Target, a restriction-endonuclease-like domain-containing protein (possibly one domain of it): MAATPEKKVKNKVVEVLKAHGVYYFFPATYGMGRSGVPDIICCYQGRFLAIECKAGAGKTTALQDRELDLIKKAGGVQMVVNEKTVGEVAVLLNVMKKTELSCK
Starting binder, a nanobody: QVQLQESGGGLVQPGGSLRLSCAASGSFRNFYFGGWYRQPPGKQREWVATIFLNGIQYYADSVKGRFAISRDNAKNTVYLQMNDLKPEDTAVYYCNAFPGLEFSWGQGTQVTVSS

Here is the predicted structure of the unmutated complex.
Amino acid sequence: MAATPEKKVKNKVVEVLKAHGVYYFFPATYGMGRSGVPDIICCYQGRFLAIECKAGAGKTTALQDRELDLIKKAGGVQMVVNEKTVGEVAVLLNVMKKTELSCK
Amino acid sequence: QVQLQESGGGLVQPGGSLRLSCAASGSFRNFYFGGWYRQPPGKQREWVATIFLNGIQYYADSVKGRFAISRDNAKNTVYLQMNDLKPEDTAVYYCNAFPGLEFSWGQGTQVTVSS
């Protein structure tokens, strides 16, 4: 089965995450799980990072927006990317690496 | 969603100074971090400096001691003070900012350091 446009974006993002050594996973929402969760949940440099993948002019849903806002309020980092902006994941990861503050 | 406007570029002699400004507009009030990048003629865009909301700053080795990044959070503006300019600093300078969710980039401002 051919990958959807959003799945192609997600696959490219995963390539970037692997190249930077990011811990990541894909949350499952089957059954009674939370709605609107981001596509990819990450830990990098001790920071929570959530990434939502969209194709073209696709927009986050109201449920996705609520989850991203909750992540922001909790102090997490969140990002929305499409096929034109996948490269900006690396820009963000490089900035996060610079901000690694001691957790001593 | 956030729009960035650079200003302050121009022609300057070696050893001179310029101050670049990057003003944010639109719906953004604050941003997690902003930075400056540059693209020299015929070369790839390269990182110059980054400043975070808490004021911590980072610089590329090639500009340390000559450039100073700063921010005015009330105005959503990031500055790059460039001193002791050299011909190799000639480039289009781009600012960016991360207000959350997506990066925003400016259109660029030309800095030319020439006799």

Numbering runs sequentially along each chain as shown, not by an antibody scheme. Every structure and every binding outcome described here was computed by a model; none was measured.

The site on the target has two parts. One is a helical surface with an apolar stripe, L92 and V95, bordered by E88, V91, K98 and T99. The other is a strand running through V77, Q78, M79 and V80, with G76 in the loop just before it.

In the starting design, CDR1 and CDR2 faced the helical side: binder F33 packed on L92 and V95, F52 on V95 and T99, and Y58 on K98, with a side-chain hydrogen bond to that lysine's backbone. CDR3 spanned both parts. F98 packed on L92, and F103 lay across M79, E88, V91 and L92. L101 paired backbone to backbone with Q78 and V80 while its side chain packed on L68, Q78 and V80. E102 packed on V80. From the framework, W47 packed on K98 and W105 hydrogen-bonded to E88.

Each variant below was built on the reference, meaning the best design so far. The starting binder was the first reference.

## Variant 1: F33W/I56P/G100F/L101I

These mutations touched all three CDRs. F33 covered L92 and V95, and L101 combined strand pairing with side-chain packing. G100 only grazed Q78, and I56 had no steady contact with the target.

The variant is predicted to bind far more weakly, so the reference stayed the starting design. The model found no binding arrangement it could trust, so there are no new contacts to read. One plausible contributor is G100F, which puts a bulky ring where there had been no side chain, but the four mutations cannot be separated.

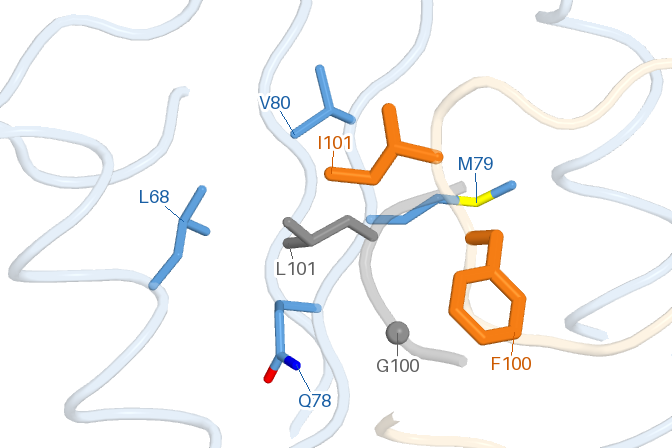
L101I and G100F, with the variant laid onto the earlier design's pose, near target residues L68, Q78, M79 and V80; the old side chains are gray, the new ones orange and the target's residues blue. These views use one predicted model apiece and draw its polar contacts as dashes; the description keeps to bonds found in a majority of the models.

## Variant 2: F98S/L101R/E102Y/F103W

All four mutations fell in CDR3. F98 packed on L92, L101 held the strand, E102 packed on V80, and F103 covered M79, E88, V91 and L92.

This combination is predicted to impair binding severely, and the reference did not change. Again the modelled complex was too uncertain to give contacts. F98S may have contributed, since serine is small and polar where phenylalanine had offered an aromatic face to L92. The other three mutations remain equally open to suspicion.

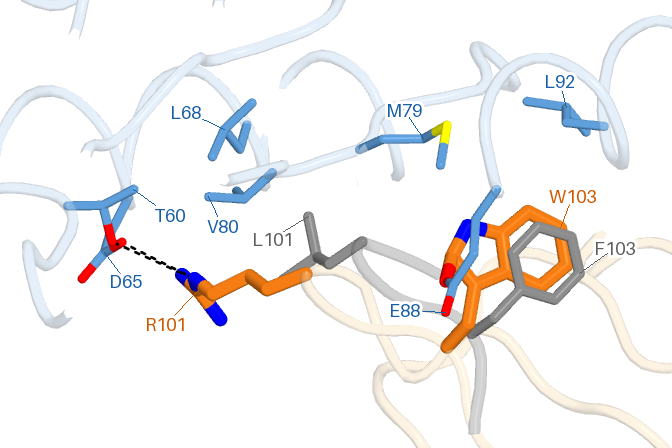
F103W and L101R, with target residues T60, D65, L68, M79, V80, E88 and L92.

## Variant 3: F33V/F52L/G100L/E102P

Two phenylalanines facing the helix were shortened here: F33, on L92 and V95, and F52, on V95 and T99. In CDR3, G100 made only slight contact with Q78, and E102 packed on V80.

Binding is predicted to be far weaker, and the starting design remained the reference. No dependable pose emerged. Valine at 33 has less surface than phenylalanine to cover the apolar stripe, which may be part of the reason, though the mutations were not tested apart.

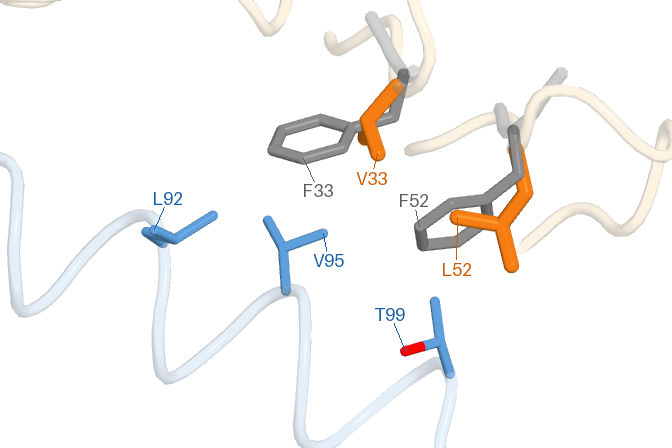
F52L and F33V, with the variant laid onto the earlier design's pose, near target residues L92, V95 and T99.

## Variant 4: L101G

This single mutation removed the leucine side chain that packed on L68, Q78 and V80. The same residue's backbone was paired with Q78 and V80.

L101G is predicted to improve binding, and it became the new reference. The backbone pairing with Q78 and V80 survived without the side chain. Elsewhere, the backbone of N30 gained a hydrogen bond to K72, and Y32 now packed on G76 and V77. A likely reading is that the smaller residue let the binder settle with CDR1 closer to the target.

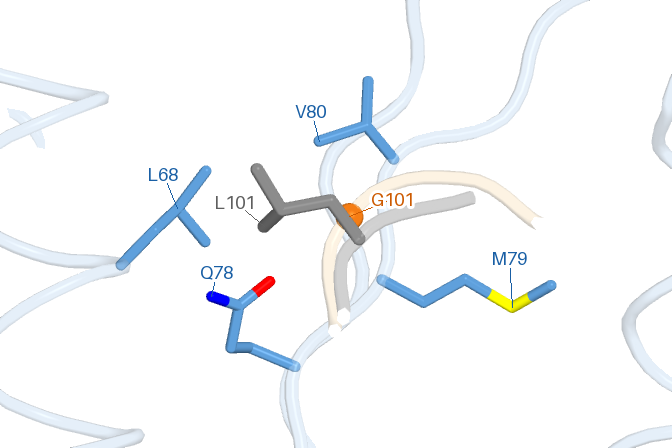
L101G, with target residues L68, Q78, M79 and V80.

## Variant 5: Y32W

In the new reference, Y32 packed on K72, G76 and V77, and its side chain hydrogen-bonded to the backbone of G76. The mutation exchanged one large aromatic residue for another.

Y32W is predicted to impair binding, so the L101G design stayed the reference. W32 packed on R47 and V77, but the hydrogen bond to G76 was gone, as was the one from N30's backbone to K72. The loss of polar contacts probably outweighed the tryptophan's packing.

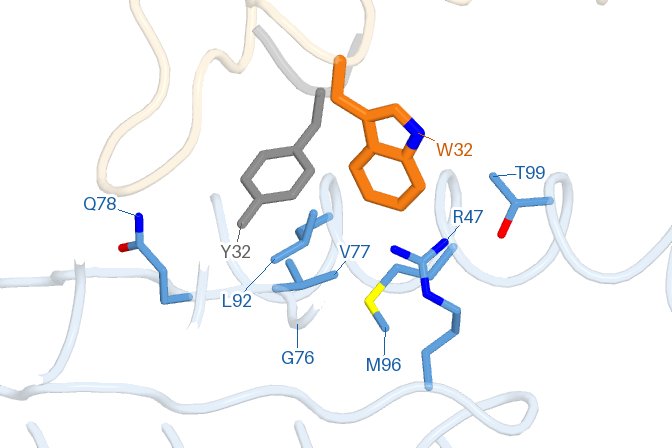
Y32W, with target residues R47, G76, V77, Q78, L92, M96 and T99.

## Variant 6: Y32W/F33P/G101R/F103H

Y32W returned with three companions. F33 sat on L92 and V95, G101 made the backbone pairing with Q78 and V80, and F103 packed on M79, E88, V91 and L92.

The set is predicted to bind far more weakly, and the reference held. The model could not settle on a pose. Y32W alone had already been unfavorable, but the larger drop points to the added mutations. F33P, which gives up an aromatic ring facing apolar residues, may be one cause; which mutation mattered most is unknown.

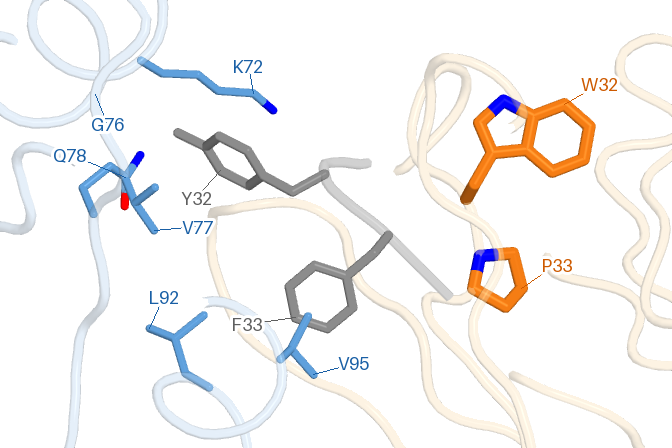
Y32W and F33P, with the variant laid onto the earlier design's pose, near target residues K72, G76, V77, Q78, L92 and V95.

## Variant 7: Y32Q/G34R/F52L/Q57I

Y32 still packed on K72, G76 and V77 and hydrogen-bonded to the backbone of G76. F52 packed on V95 and T99. G34 and Q57 had no steady contact with the target.

Together these mutations are predicted to improve binding, and all four were carried into the new reference. Q32 kept the side-chain hydrogen bond to G76's backbone, as its polar amide would allow. L52 packed on T99 only, while T50 gained packing on V95 and T99, and F98 gained V77. R34 and I57 still made no steady contact. The gain belongs to the group, because no mutation was isolated.

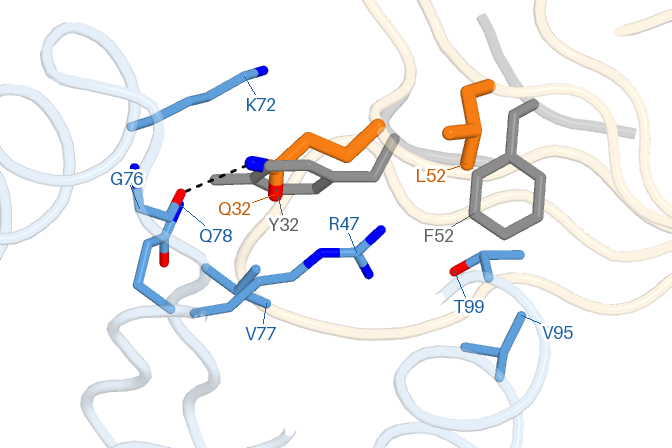
Y32Q and F52L, with target residues R47, K72, G76, V77, Q78, V95 and T99.

## Variant 8: G100N

G100, in CDR3 beside the strand-pairing residue, made only marginal contact with Q78. Asparagine gave it a polar side chain.

This one mutation is predicted to weaken binding greatly, and the reference was unchanged. No trustworthy pose remained. Since G100 contributed so little contact, the lost contact hardly explains the drop. More likely, the position has little room for a side chain.

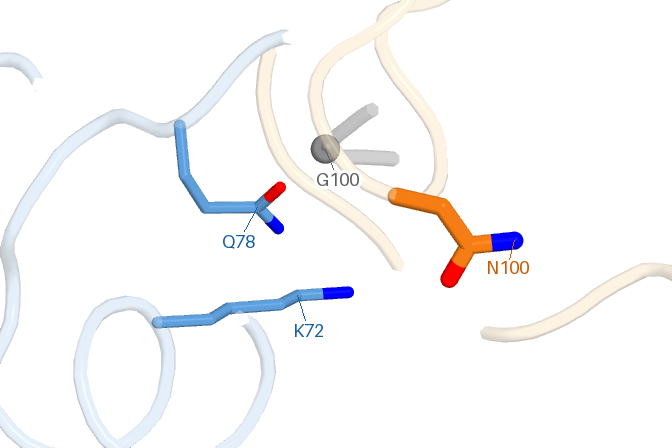
G100N, with the variant laid onto the earlier design's pose, near target residues K72 and Q78.

## Variant 9: F28T/I56E

Neither F28 in CDR1 nor I56 in CDR2 had a steady contact with the target. Both mutations replaced an apolar residue with a polar one, and I56E also added negative charge.

The pair is predicted to bind more tightly, and it became the new reference. T28 still made no steady contact, and E56 only brushed S102. These contacts are too slight to explain the improvement, and the two mutations were not separated.

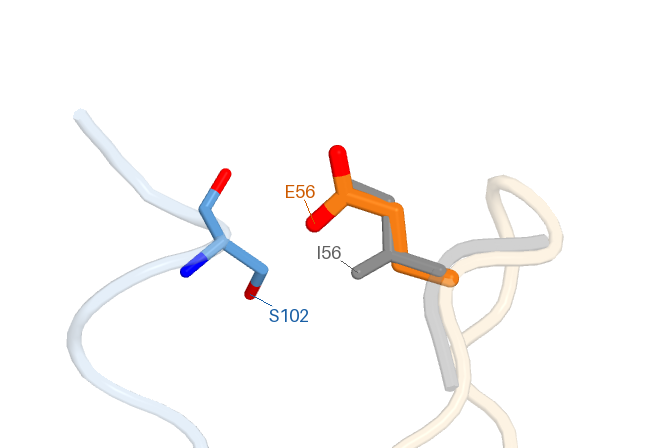
I56E, with target residue S102.

## Variant 10: N54D

N54 in CDR2 had no steady contact with the target. The mutation changed a neutral side chain to a negatively charged one of similar size.

N54D is predicted to leave binding about unchanged, so it was not carried forward. D54 also made no steady contact, which fits a position of little consequence.

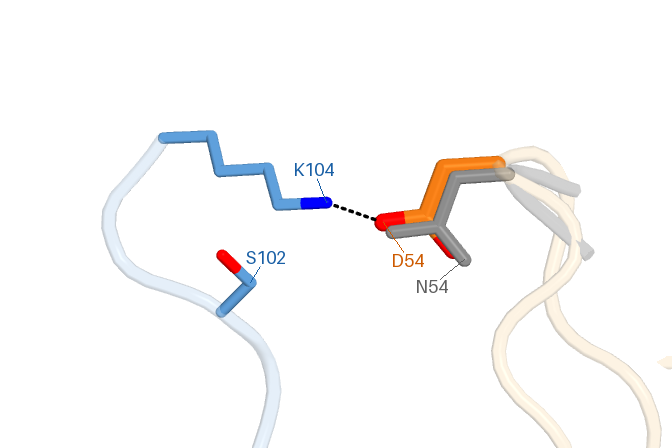
N54D, with target residues S102 and K104.

## Variant 11: T50S/L52Y

T50 packed on V95 and T99, and its neighbor L52 packed on T99. One mutation trimmed a side chain and the other enlarged one.

The variant is predicted to bind far more weakly, and the reference stayed in place. Y52 did find partners: it packed on V95 and K98, and its side chain hydrogen-bonded to V95's backbone. But S50 lost its steady contacts, and W105 no longer packed on V91. Serine lacks threonine's methyl group, which may explain the loss at 50; the share due to each mutation is unresolved.

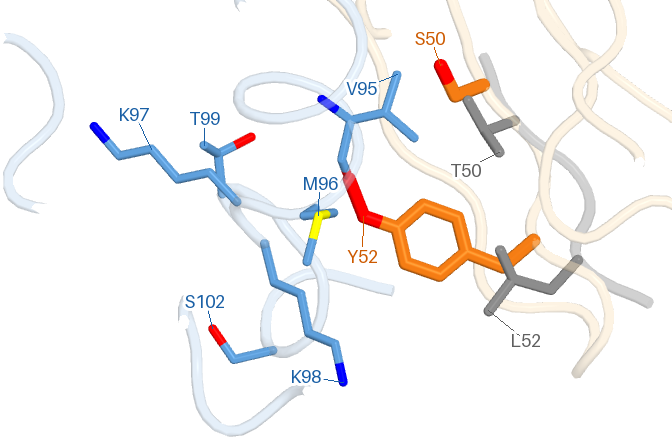
L52Y and T50S, with target residues V95, M96, K97, K98, T99 and S102.

## Variant 12: N96Y/G101Y

Both mutations put a tyrosine into CDR3. N96 barely met V91, while G101 held Q78 and V80 through its backbone.

The pair is predicted to impair binding, and the reference was kept. Y96 packed on V95, and Y101 packed on L68 and Q78, but Y101 kept backbone pairing only with V80. Q32 gained a hydrogen bond to Q78, and Y37 gained packing on V91 and a hydrogen bond to N94. Against that, N30 lost K72, T50 lost V95 and F98 lost V77. Bulk at 101 may have disturbed the pairing, though N96Y could share the blame.

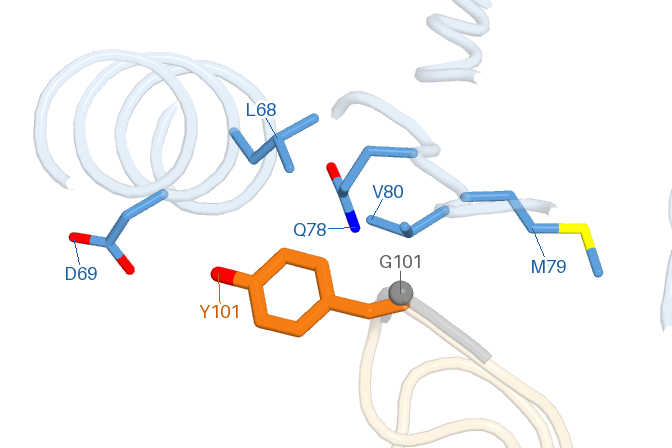
G101Y, with target residues L68, D69, Q78, M79 and V80.

## Variant 13: F31I/N54D

N54D came back, now joined by F31I in CDR1. Neither F31 nor N54 had a steady contact with the target.

Together they are predicted to bind more weakly, so the reference did not move. I31 and D54 gained no steady contacts, and T50 lost its packing on V95. Because N54D alone made little difference, suspicion falls on F31I or on the combination. Any effect of F31I would be indirect, and the contacts don't show how it arises.

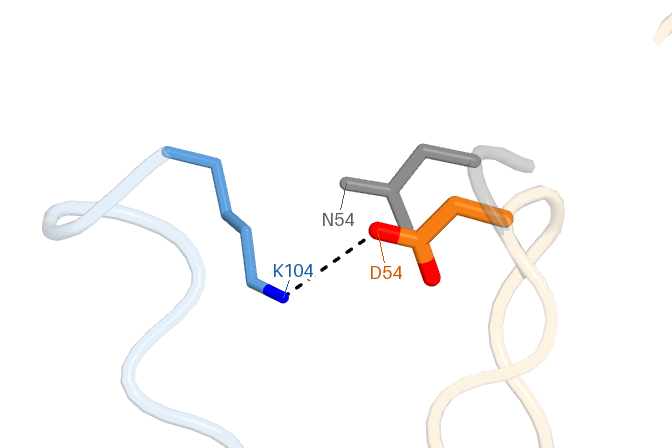
N54D, with target residue K104.

## Variant 14: E56A/F98V

E56 touched S102 only lightly. F98 was more deeply engaged, packing on V77, M79 and L92.

This pair is predicted to impair binding severely, and the reference survived. The model gave no reliable arrangement. Valine is smaller than phenylalanine and not aromatic, so poorer coverage of those three apolar residues is a reasonable suspicion, but E56A was not ruled out.

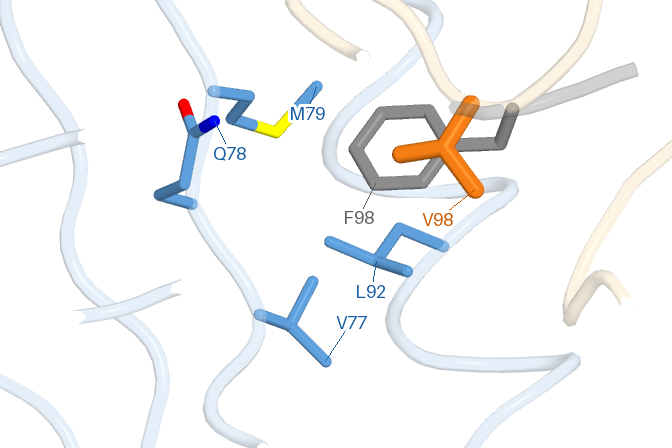
F98V, with target residues V77, Q78, M79 and L92.

## Variant 15: Q32T/F33Y/P99L/G101T

Q32 packed on K72 and hydrogen-bonded to G76's backbone, and F33 packed on L92 and V95. The backbone of P99 hydrogen-bonded to K72, and G101 paired with Q78 and V80.

The variant is predicted to bind far more weakly, leaving the reference as it was. The binder also took up a different pose. T32 packed on M79 and hydrogen-bonded to Q78's backbone, Y33 hydrogen-bonded to E88, L99 had no steady contact, and T101 packed on V80 and N82 without the strand pairing. Losing that pairing may have been costly, but the shifted pose makes it impossible to credit one mutation.

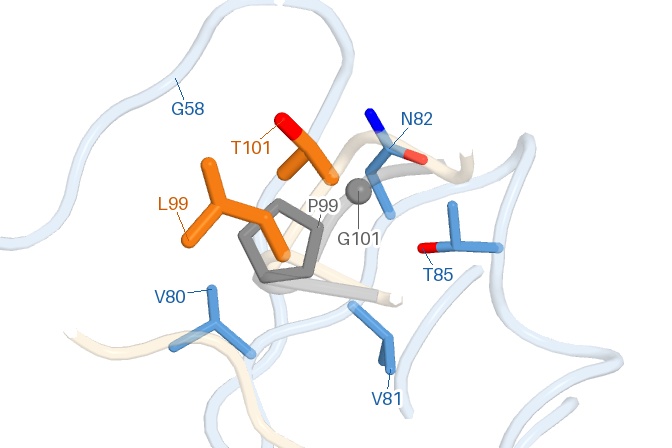
G101T and P99L, with the old binder laid onto the new pose, near target residues G58, V80, V81, N82 and T85.

## Variant 16: F33Y/Y58Q

F33Y was tried again, this time with Y58Q. F33 packed on L92 and V95, and Y58 packed on T99 and S102.

The pair is predicted to impair binding, and the reference again stood. Y33 kept its packing on L92 and V95 and added a hydrogen bond to R47. Q58 kept T99 but lost S102, and T50 lost V95. Losing the aromatic ring at 58 may have reduced packing, although F33Y's part is unclear.

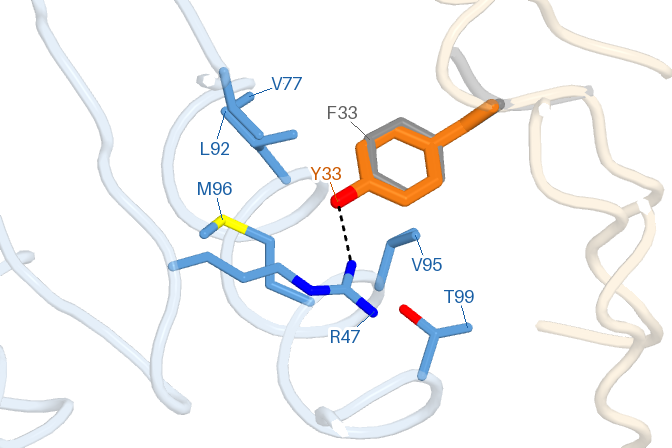
F33Y, with target residues R47, V77, L92, V95, M96 and T99.

## The best design

The best design is the one reached with F28T/I56E. It also carries L101G and Y32Q/G34R/F52L/Q57I, and it is predicted to bind far more tightly than the starting binder.

Best design: QVQLQESGGGLVQPGGSLRLSCAASGSTRNFQFRGWYRQPPGKQREWVATILLNGEIYYADSVKGRFAISRDNAKNTVYLQMNDLKPEDTAVYYCNAFPGGEFSWGQGTQVTVSS

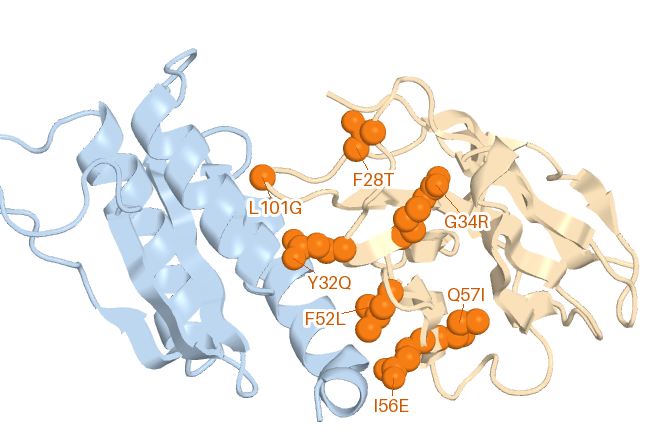
The whole final complex, with the target in pale blue, the binder in pale orange and the side chains that differ from the start as orange spheres.

## What this target wants from a binder

The predictions favor a binder that pairs with the strand through its backbone and covers the helix with apolar side chains. At 101, glycine is the clearest choice: removing leucine helped on its own, and the pairing with Q78 and V80 remained. Isoleucine, arginine, tyrosine and threonine there all appeared in weaker variants, though always with other mutations. Position 100 should stay glycine; asparagine alone was very damaging, and phenylalanine and leucine appeared only in failed combinations.

Phenylalanine is favored at 33, 98 and 103, where it meets the apolar surface formed by L92 with V95, V77, M79 or V91. Every replacement tried there came in a weaker variant, but never alone, so this advice is firm only as a pattern. In CDR2, keep threonine at 50, leucine at 52 and tyrosine at 58, with similar caution.

At 32, a polar side chain that can hydrogen-bond to G76's backbone looks useful: glutamine was part of an improvement, while tryptophan alone was harmful. Backbone contacts from N30 and P99 to K72 are worth preserving, as are W47 against K98 and W105 against E88 and V91, although neither tryptophan was tested by mutation.

Away from the main contacts, position 54 tolerated aspartate, and polar residues at 28 and 56 came with a gain the contacts do not explain. Above all, avoid adding bulk beside the strand or giving up apolar cover on the helix.